Antibody recognition of a DUF4398 domain-containing protein

The surface covered by this antibody Fv spans two helical stretches of the target, a DUF4398 domain-containing protein, and the loops beside them. It mixes nonpolar side chains with polar and charged ones. All structures and outcomes here are computed predictions, with no experimental affinity data behind them.

Target sequence: MSIRWMMAAGLAALTLSGCASNDPAPLEQMRLTEQALEQAKAVGATDDVAELKLAQDKYAAAQIAMTAESYKKARLLAEQAELDARLAESKVLTQKSKDQLGELDKSLKRLRKQLGETD

Starting binder: VH: QVHLVQSGAEVKKPGASVKVSCKASGYTFGLYGIHWVRQAPGQRLEWMGWIFYLGGVARYSQKFQDRVTITRDTSASTAYMELSSLRSEDTAVYYCALHILGPPGQRRIIWGQGTMVTVSS VL: DIVMTQSPDSLAVSLGERATINCKSSQNLINEENGKNALAWYQQKPGQPPKLLFYWASNRASGVPDRFSGSGSGTDFTLTISSLQAEDVAVYYCHQYGVESETFGGGTKVEIK

Here is the predicted structure of the unmutated complex.
């Protein structure tokens, strides 16, 4: 079952936050998001993982907002990108665990045949 | 304080590529954007693209995206712009500009000295 | 792209007189987050890179003399030199940074009459 993403809610929150503000540049959040993207890639996430693609797109949008000095928008996009990157990482790790369990199951079936046991 | 030094002038033939460097010196730690802007003789300034220094993917104007590549080397505090398939209309001065990100409401832009690229048949 | 239209293309002004440069954008430049206009003014002399004069339409950059002022809002912007000096002979550009791709005006050449 796929979890429906809250991308639209994030965009709606940005529009509702149209009040004038002087938020500081979200420097720490940009670093956290970059780290999350690197961690997802390090466990093997590629552009084929939808959440990694979404995270990369949102991080790019946050970078654009940084140059426009729209710092609230940049922070919100970077926060969303971090969450998507961490979900991408979790999805890859879950698939790796499933693959490892599958290989163990094959090994156990092979051992049972050697010992004369049924499947 | 911070200043940008660009690589020297280049003369190229049509169809070649050029790679211009832009080295930041002085105080630099990594929260800024590096923009590339060119100016053909007698023409307006023309934005080509930018890269966020700390990380991320370079972004390009639609006009140039098929021919321009913007990269950076954080260990050398240097950004690069490479323009391929040069034409005579690419003859221009190429500038890098550093947008220092900081407190809200204060905008700081530092320009390199420019690099003349001449494309002659 | 946001089209930036400057007028006039060139301007001859006597020393000590007022020079007025207009810039019109094809779209509103107000940043919805801070309420300011994402417009800059640059001065460029021959053989030199552009020099930032104003950002957010009216915020003076460091080292810019008091005779310069920036004003306007939305789509209409003005750079004014209240008393032209010899060193003010240059080409002046407006620049929008409200959206990607960023764009520049065509320039206004200011000369001494």
């Amino acid at each position: 079952m796929s979890i429906r993403w809250m991308m639209a809610a994030g965009l709606a929150a940005l529009t509702l936050s149209g009040c004038a503000s002087n938020d500081p540049a979200p420097l720490e959040q940009m670093r956290l998001t970059e780290q999350a993207l690197e961690q997802a890639k390090a466990v093997g996430a590629t552009d084929d993982v939808a959440e990694l693609k979404l995270a990369q797109d949102k991080y790019a949008a946050a970078q654009i907002a940084m140059t426009a000095e729209s710092y609230k928008k940049a922070r919100l996009l970077a926060e969303q990108a971090e969450l998507d990157a961490r979900l991408a990482e979790s999805k890859v790790l879950t698939q790796k665990s499933k693959d490892q369990l599958g290989e163990l199951d094959k090994s156990l079936k092979r051992l049972r045949k050697q010992l004369g046991e049924t499947d | 304080q911070v200043h940008l030094v660009q690589s020297g002038a280049e003369v190229k033939k049509p169809g070649a590529s050029v790679k211009v460097s832009c080295k930041a010196s002085g105080y630099t730690f990594g929260l800024y954007g590096i923009h590339w802007v060119r100016q053909a003789p007698g023409q307006r300034l023309e934005w080509m693209g930018w890269i966020f220094y700390l990380g991320g993917v370079a972004r390009y104007s639609q006009k140039f995206q098929d021919r321009v590549t913007i990269t950076r080397d954080t260990s050398a505090s240097t950004a690069y712009m490479e323009l391929s398939s040069l034409r005579s209309e690419d003859t221009a001065v190429y500038y890098c500009a550093l947008h220092i990100l900081g407190p809200p409401g204060q905008r700081r832009i530092i320009w390199g000295q420019g690099t003349m690229v001449t494309v002659s048949s | 792209d946001i089209v930036m239209t400057q007028s006039p293309d060139s301007l001859a002004v006597s020393l000590g007189e007022r020079a007025t440069i207009n810039c019109k954008s094809s779209q509103n430049l107000i940043n919805e987050e801070n309420g300011k206009n994402a417009l800059a003014w640059y001065q460029q002399k021959p053989g030199q890179p552009p020099k930032l004069l104003f950002y957010w339409a009216s915020n003076r950059a460091s080292g810019v003399p008091d005779r310069f002022s920036g004003s306007g809002s939305g789509t209409d912007f003005t750079l004014t030199i209240s008393s032209l000096q010899a060193e003010d002979v240059a080409v002046y550009y407006c620049h929008q940074y409200g959206v990607e791709s960023e764009t520049f005006g065509g320039g206004t050449k200011v000369e001494i009459k």

Numbering runs sequentially along each chain and follows no antibody scheme. Binder residues are marked heavy or light, and unmarked residues belong to the target. Each candidate is built on and compared with the template, the best design up to that point.

1. If the binder undergoes light E32->S/E33->D, its complex with the target is predicted to form about as readily, and the template stays. In CDR-L1, light 32 makes no steady contact in either form. Light E33 rests against S70 and K72 and hydrogen-bonds to the backbone of S21, Y71, K72 and K73. The shorter aspartate keeps only the S70 contact, so the contacts do not explain the even result.

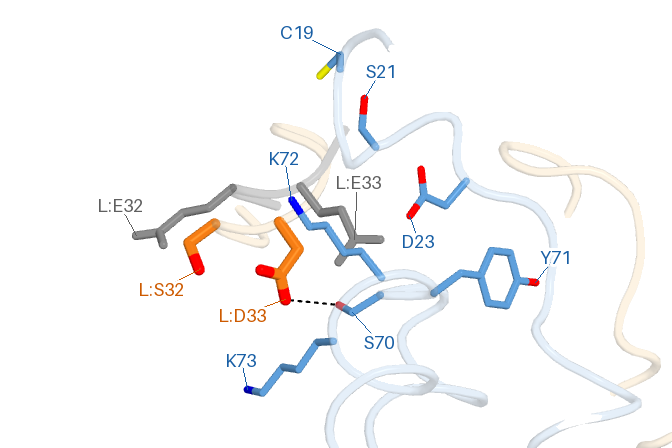
Light E32->S/E33->D near S21 and S70 to K73, with old side chains gray, new ones orange and target residues blue. Dashes in these pictures mark polar contacts in a single prediction; the text follows the consensus of the predictions, so the two can differ.

2. Within the binder, the heavy G102->V change does not appreciably alter its predicted affinity for the target, and it is not retained. This CDR-H3 glycine only grazes A25 and Y71, whereas valine lies against L27. The nonpolar pairing is reasonable but apparently adds little.

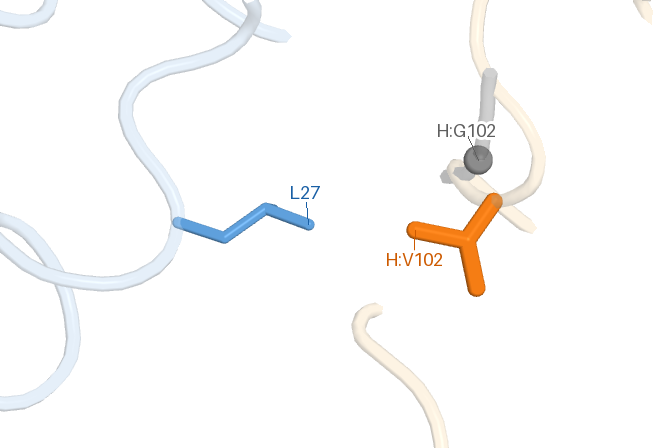
Heavy G102->V beside L27, with the old binder laid onto the new pose.

3. Following heavy G55->M, the modelled complex is about equally stable, and the template stands. The CDR-H2 glycine scarcely reaches E34, while the long, flexible methionine meets M30, E34 and Y59. Heavy V57 gains contact with Q63, but heavy L54 leaves R31, so gains and losses may cancel.

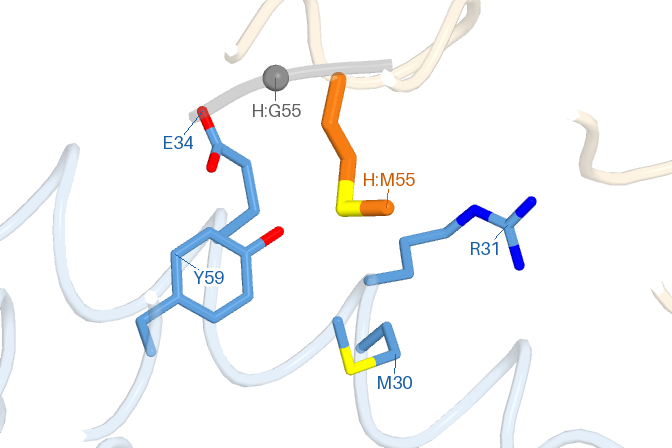
Heavy G55->M among M30, R31, E34 and Y59.

4. As a result of heavy G102->L/light N34->M, predicted affinity is neither gained nor lost to any clear degree. Heavy L102 merely brushes Y71. In CDR-L1, light 34 trades glancing contacts with A20 and N22 for equally faint ones with A20 and E69, and light E33 settles against S21. Neither new side chain finds much surface to bury, and neither is kept.

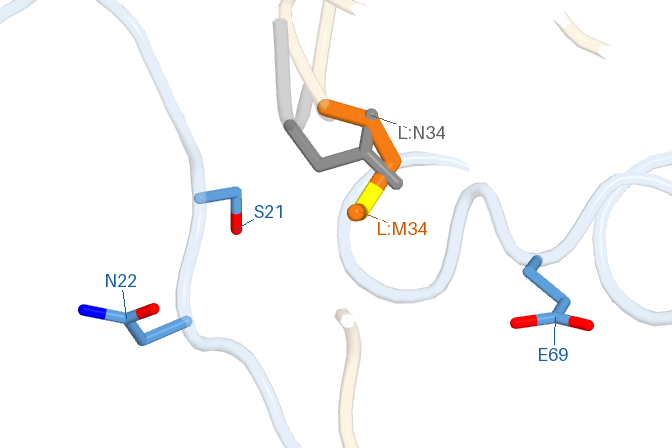
Light N34->M near S21, N22 and E69.

5. For light N34->V/V99->P, the predicted call is enhanced binding, and this candidate becomes the template. Light V34 stays peripheral, skimming A20, S21 and E69. In CDR-L3, light V99 has no steady partner, but proline sets its ring against the small, nonpolar A68. Heavy L31 gains M66, heavy L54 gains M30 and heavy V57 gains A60, while light E100 releases I64. Better nonpolar seating is a plausible cause, though neither substitution can be credited alone.

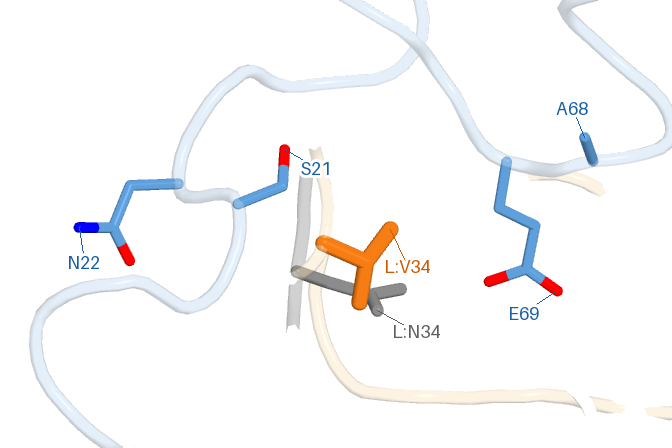
Light N34->V near S21, N22, A68 and E69.

6. Against the target, the heavy F52->S/light V34->T variant is predicted to perform worse than the template and is dropped. Heavy F52, in CDR-H2, spans M30, Q63 and M66, and serine reaches only Q63. Light T34 just grazes E69. Heavy L31 loses L27 and M66, and heavy V57 loses its backbone hydrogen bond to Q63. New contacts from heavy Y32 to Q63 and M66, and from heavy L101 to Y71, apparently fail to compensate.

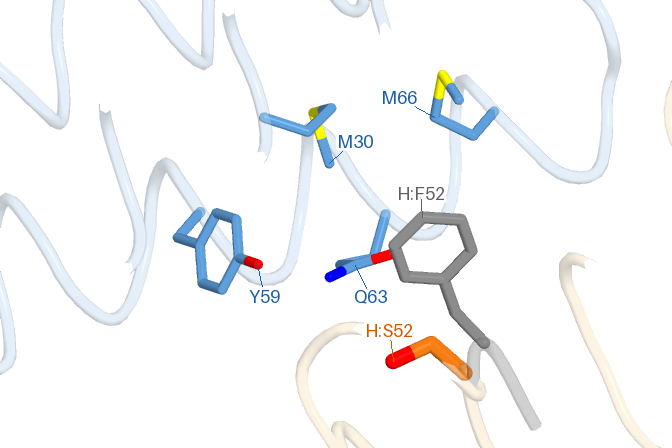
Heavy F52->S facing M30, Y59, Q63 and M66.

7. If the binder undergoes heavy L54->V/G102->A, the complex is expected to form less readily, so the template is unchanged. Heavy L54 lies on M30 and R31 from CDR-H2, while the shorter valine only skims E34. Heavy A102 has no steady contact. Heavy Y32 gains M66, but heavy L31 again loses L27 and M66, and heavy V57 its bond to Q63. Looser packing along the helices may be responsible, although the two substitutions are not separated.

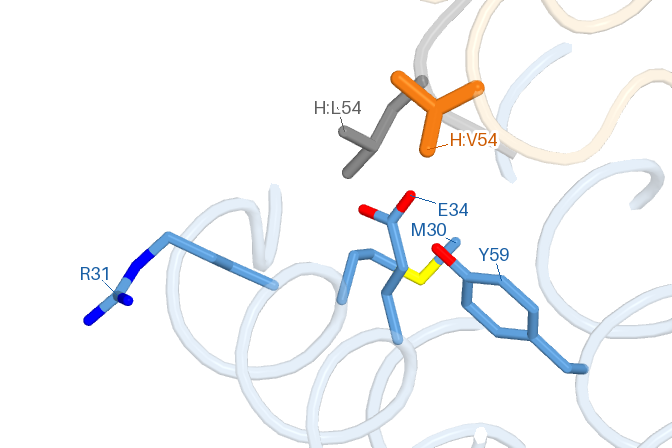
Heavy L54->V near M30, R31, E34 and Y59.

8. The heavy H99->Q change increases predicted affinity for the target and is carried forward. At the base of CDR-H3, the histidine touches and hydrogen-bonds to E69. Glutamine keeps that bond, lies against T67 and adds a hydrogen bond to the T67 backbone, while heavy L101 gains Y71. The flexible amide, able to donate two hydrogen bonds, seems well suited to bridging these neighboring acceptors.

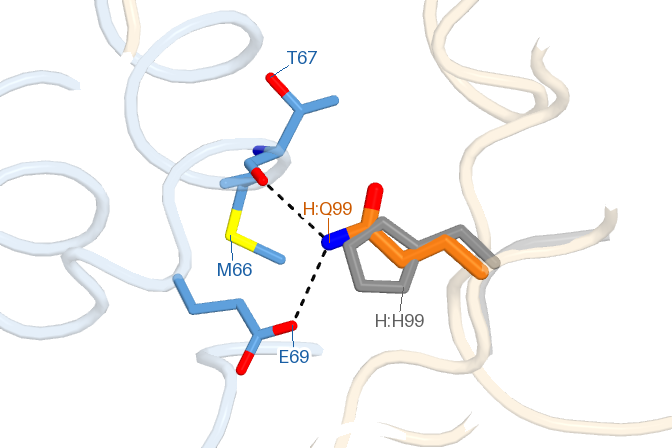
Heavy H99->Q beside M66, T67 and E69.

9. Following heavy G30->Y/V57->M, the computed complex is less stable, and the candidate is set aside. In CDR-H1, heavy G30 brushes L27 and R31, but tyrosine finds no steady partner. In CDR-H2, heavy M57 keeps the valine's contacts with A60 and Q63 and adds I64. Heavy F29 gains R31, and heavy Y32 gains M66 and Y71. However, heavy W50 loses I64, heavy L101 loses M66 and heavy Q99 loses its bond to T67, suggesting that the added bulk displaces more useful contacts.

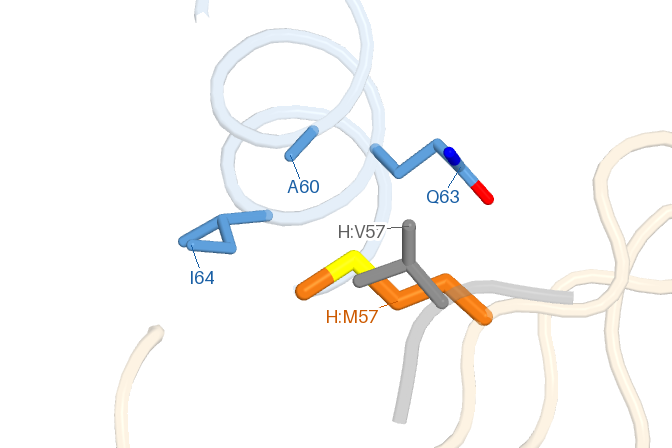
Heavy V57->M beside A60, Q63 and I64.

10. As a result of heavy F52->V/light V34->T, a large amount of predicted affinity is lost, and the template stays. Heavy V52 retains Q63 but reaches neither M30 nor M66. Heavy L54 comes off M30 and R31, and heavy V57 loses its bond to Q63. Light T34 now meets N22 and E69, and heavy L101 meets L27, without making up the deficit. Nonpolar character alone seems insufficient at heavy 52.

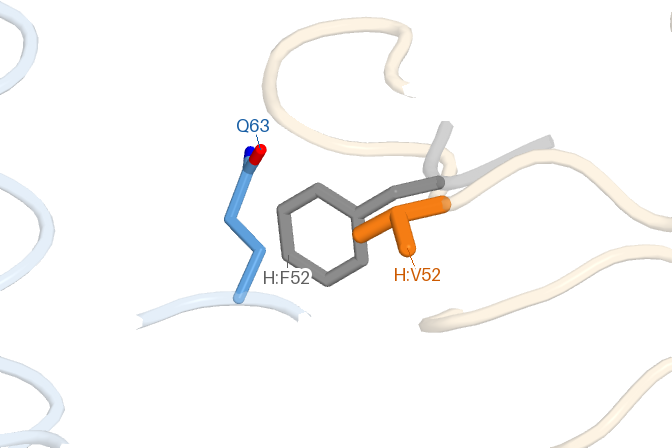
Heavy F52->V beside Q63, with the old binder laid onto the new pose.

11. For heavy G102->S/R107->N, the prediction is sharply reduced binding, and the pair is discarded. In the template, the heavy G102 backbone hydrogen-bonds to A25 and Y71, and heavy R107, also in CDR-H3, forms a salt bridge with E69. The candidate cannot be placed reliably on the target, so its contacts are unknown. Neutral asparagine cannot supply the salt bridge, a plausible cause, but the serine may contribute.

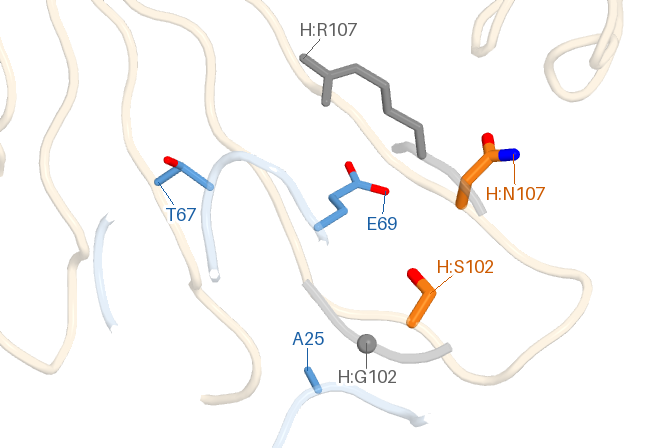
Heavy G102->S/R107->N near A25, T67 and E69, with the variant laid onto the earlier design's pose.

12. The heavy G33->T/light I30->F variant is predicted to outperform the template and replaces it. In CDR-H1, heavy G33 has no steady contact, whereas threonine both rests against T67 and hydrogen-bonds to it, a natural match between two small hydroxyl-bearing side chains. Light 30, in CDR-L1, holds no steady contact before or after, and light W56 gains a hydrogen bond to E69. The threonine offers the more direct explanation, but an indirect effect of the phenylalanine remains possible.

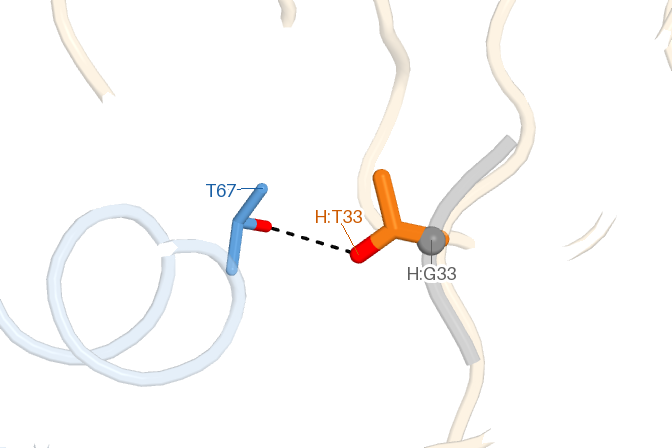
Heavy G33->T beside T67.

13. If the binder undergoes heavy L101->F/light V34->W, the complex is predicted to form about as readily, and neither substitution is adopted. In CDR-H3, phenylalanine keeps the leucine's contacts with M66 and Y71 and adds T67. Light W34 replaces faint contacts with a hydrogen bond to the E69 backbone. Heavy L54 shifts from M30 to E34 and heavy Q99 gains packing against T67, while heavy L31 loses M66 and heavy F29 its backbone bond to R31. The exchange appears to balance.

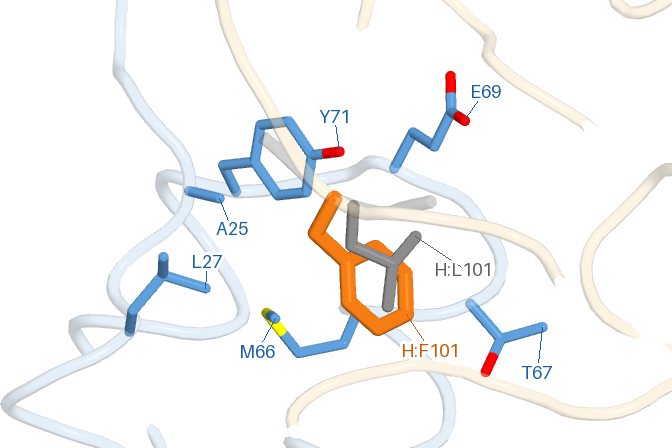
Heavy L101->F among A25, L27, M66, T67, E69 and Y71.

14. Within the binder, the heavy F52->S change on its own decreases predicted affinity and is not kept. Serine touches and hydrogen-bonds to Q63 but gives up M30 and M66, and heavy G56 and V57 both lose backbone bonds to Q63. This candidate isolates the position. The aromatic ring probably both covers the two methionines and holds CDR-H2 in place, and one new hydrogen bond does not replace it.

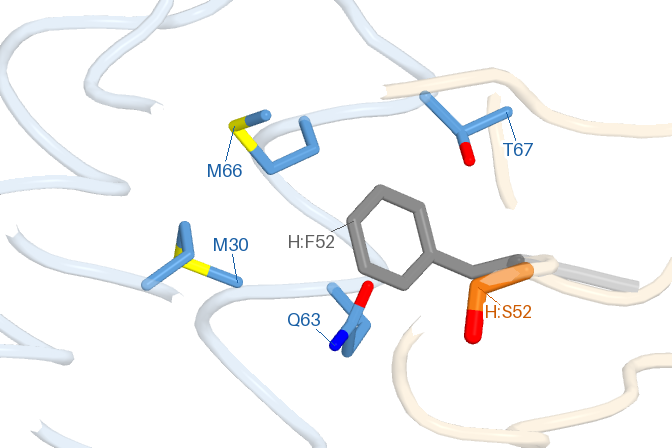
Heavy F52->S among M30, Q63, M66 and T67.

15. Following heavy T33->I/light W56->Y, the modelled complex is much less stable, and the template is retained. Heavy I33 still touches T67 but has no hydroxyl with which to bond. In CDR-L2, light Y56 preserves the tryptophan's hydrogen bond to E69 but not its packing there. Each substitution keeps half of a dual interaction, and either or both may account for the drop.

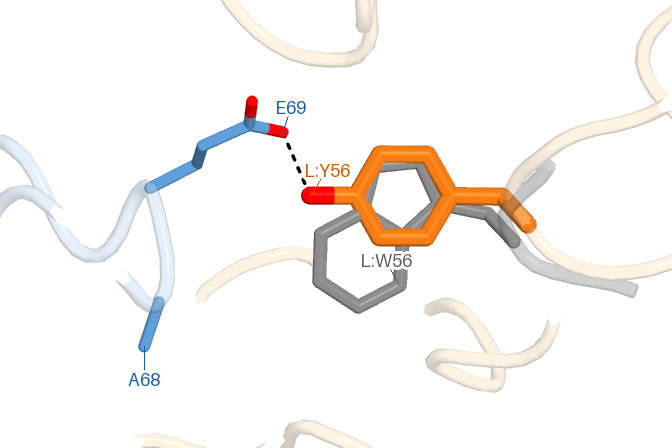
Light W56->Y beside A68 and E69.

16. As a result of heavy R107->E/light E33->R, predicted affinity falls steeply, and the template stands. No trustworthy binding arrangement emerges. In the template, heavy R107 pairs with E69, and light E33 lies against S70 and K72 while bonding to the backbone of S21 and K73. The reversals would put an acid beside E69 and a base beside two lysines, so repulsion at either site is a reasonable inference.

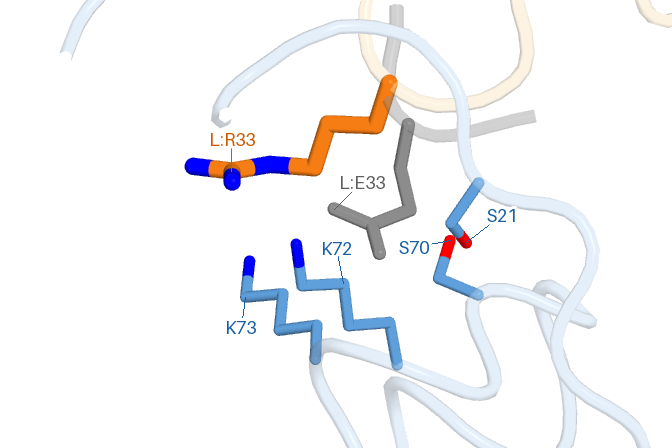
Light E33->R near S21, S70, K72 and K73, with the variant laid onto the earlier design's pose.

The best design overall is candidate 12, which carries heavy G33->T/H99->Q and light I30->F/N34->V/V99->P. It is predicted to bind far better than the starting binder, and its interface is modelled with confidence.

Final binder: VH: QVHLVQSGAEVKKPGASVKVSCKASGYTFGLYTIHWVRQAPGQRLEWMGWIFYLGGVARYSQKFQDRVTITRDTSASTAYMELSSLRSEDTAVYYCALQILGPPGQRRIIWGQGTMVTVSS VL: DIVMTQSPDSLAVSLGERATINCKSSQNLFNEEVGKNALAWYQQKPGQPPKLLFYWASNRASGVPDRFSGSGSGTDFTLTISSLQAEDVAVYYCHQYGPESETFGGGTKVEIK

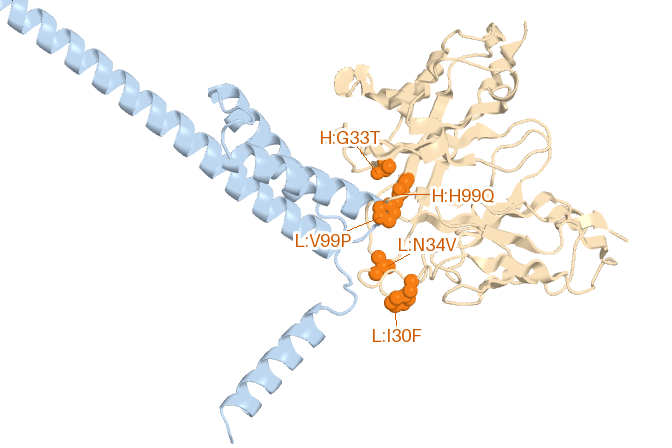
The final complex, with the target pale blue, the binder pale orange and the side chains that differ from the start as orange spheres.

The predictions favor a binder that covers the target's nonpolar helical surface and meets T67 and E69 with matched polar groups. A large aromatic at heavy 52 spans M30, Q63 and M66, supported by leucines at heavy 31 and 54, and heavy W50 lies over I64 and T67. Glutamine at heavy 99 bridges the T67 backbone and E69. These preferences at heavy 52 and 99 have the clearest support, since each rests on a single substitution.

Paired substitutions suggest a small hydroxyl side chain at heavy 33 for T67, proline at light 99 for A68, and arginine at heavy 107 with tryptophan at light 56 for E69. Light 33 accepts either acid near K72. Extra bulk at heavy 55, 101 or 102, or at light 34, brings no clear predicted benefit by the candidates that add it. The predictions argue against shrinking heavy 52 and, less directly, against shortening heavy 54, enlarging heavy 30 and 57 together, removing the heavy 33 hydroxyl, or losing the charge complementarity at heavy 107 and light 33.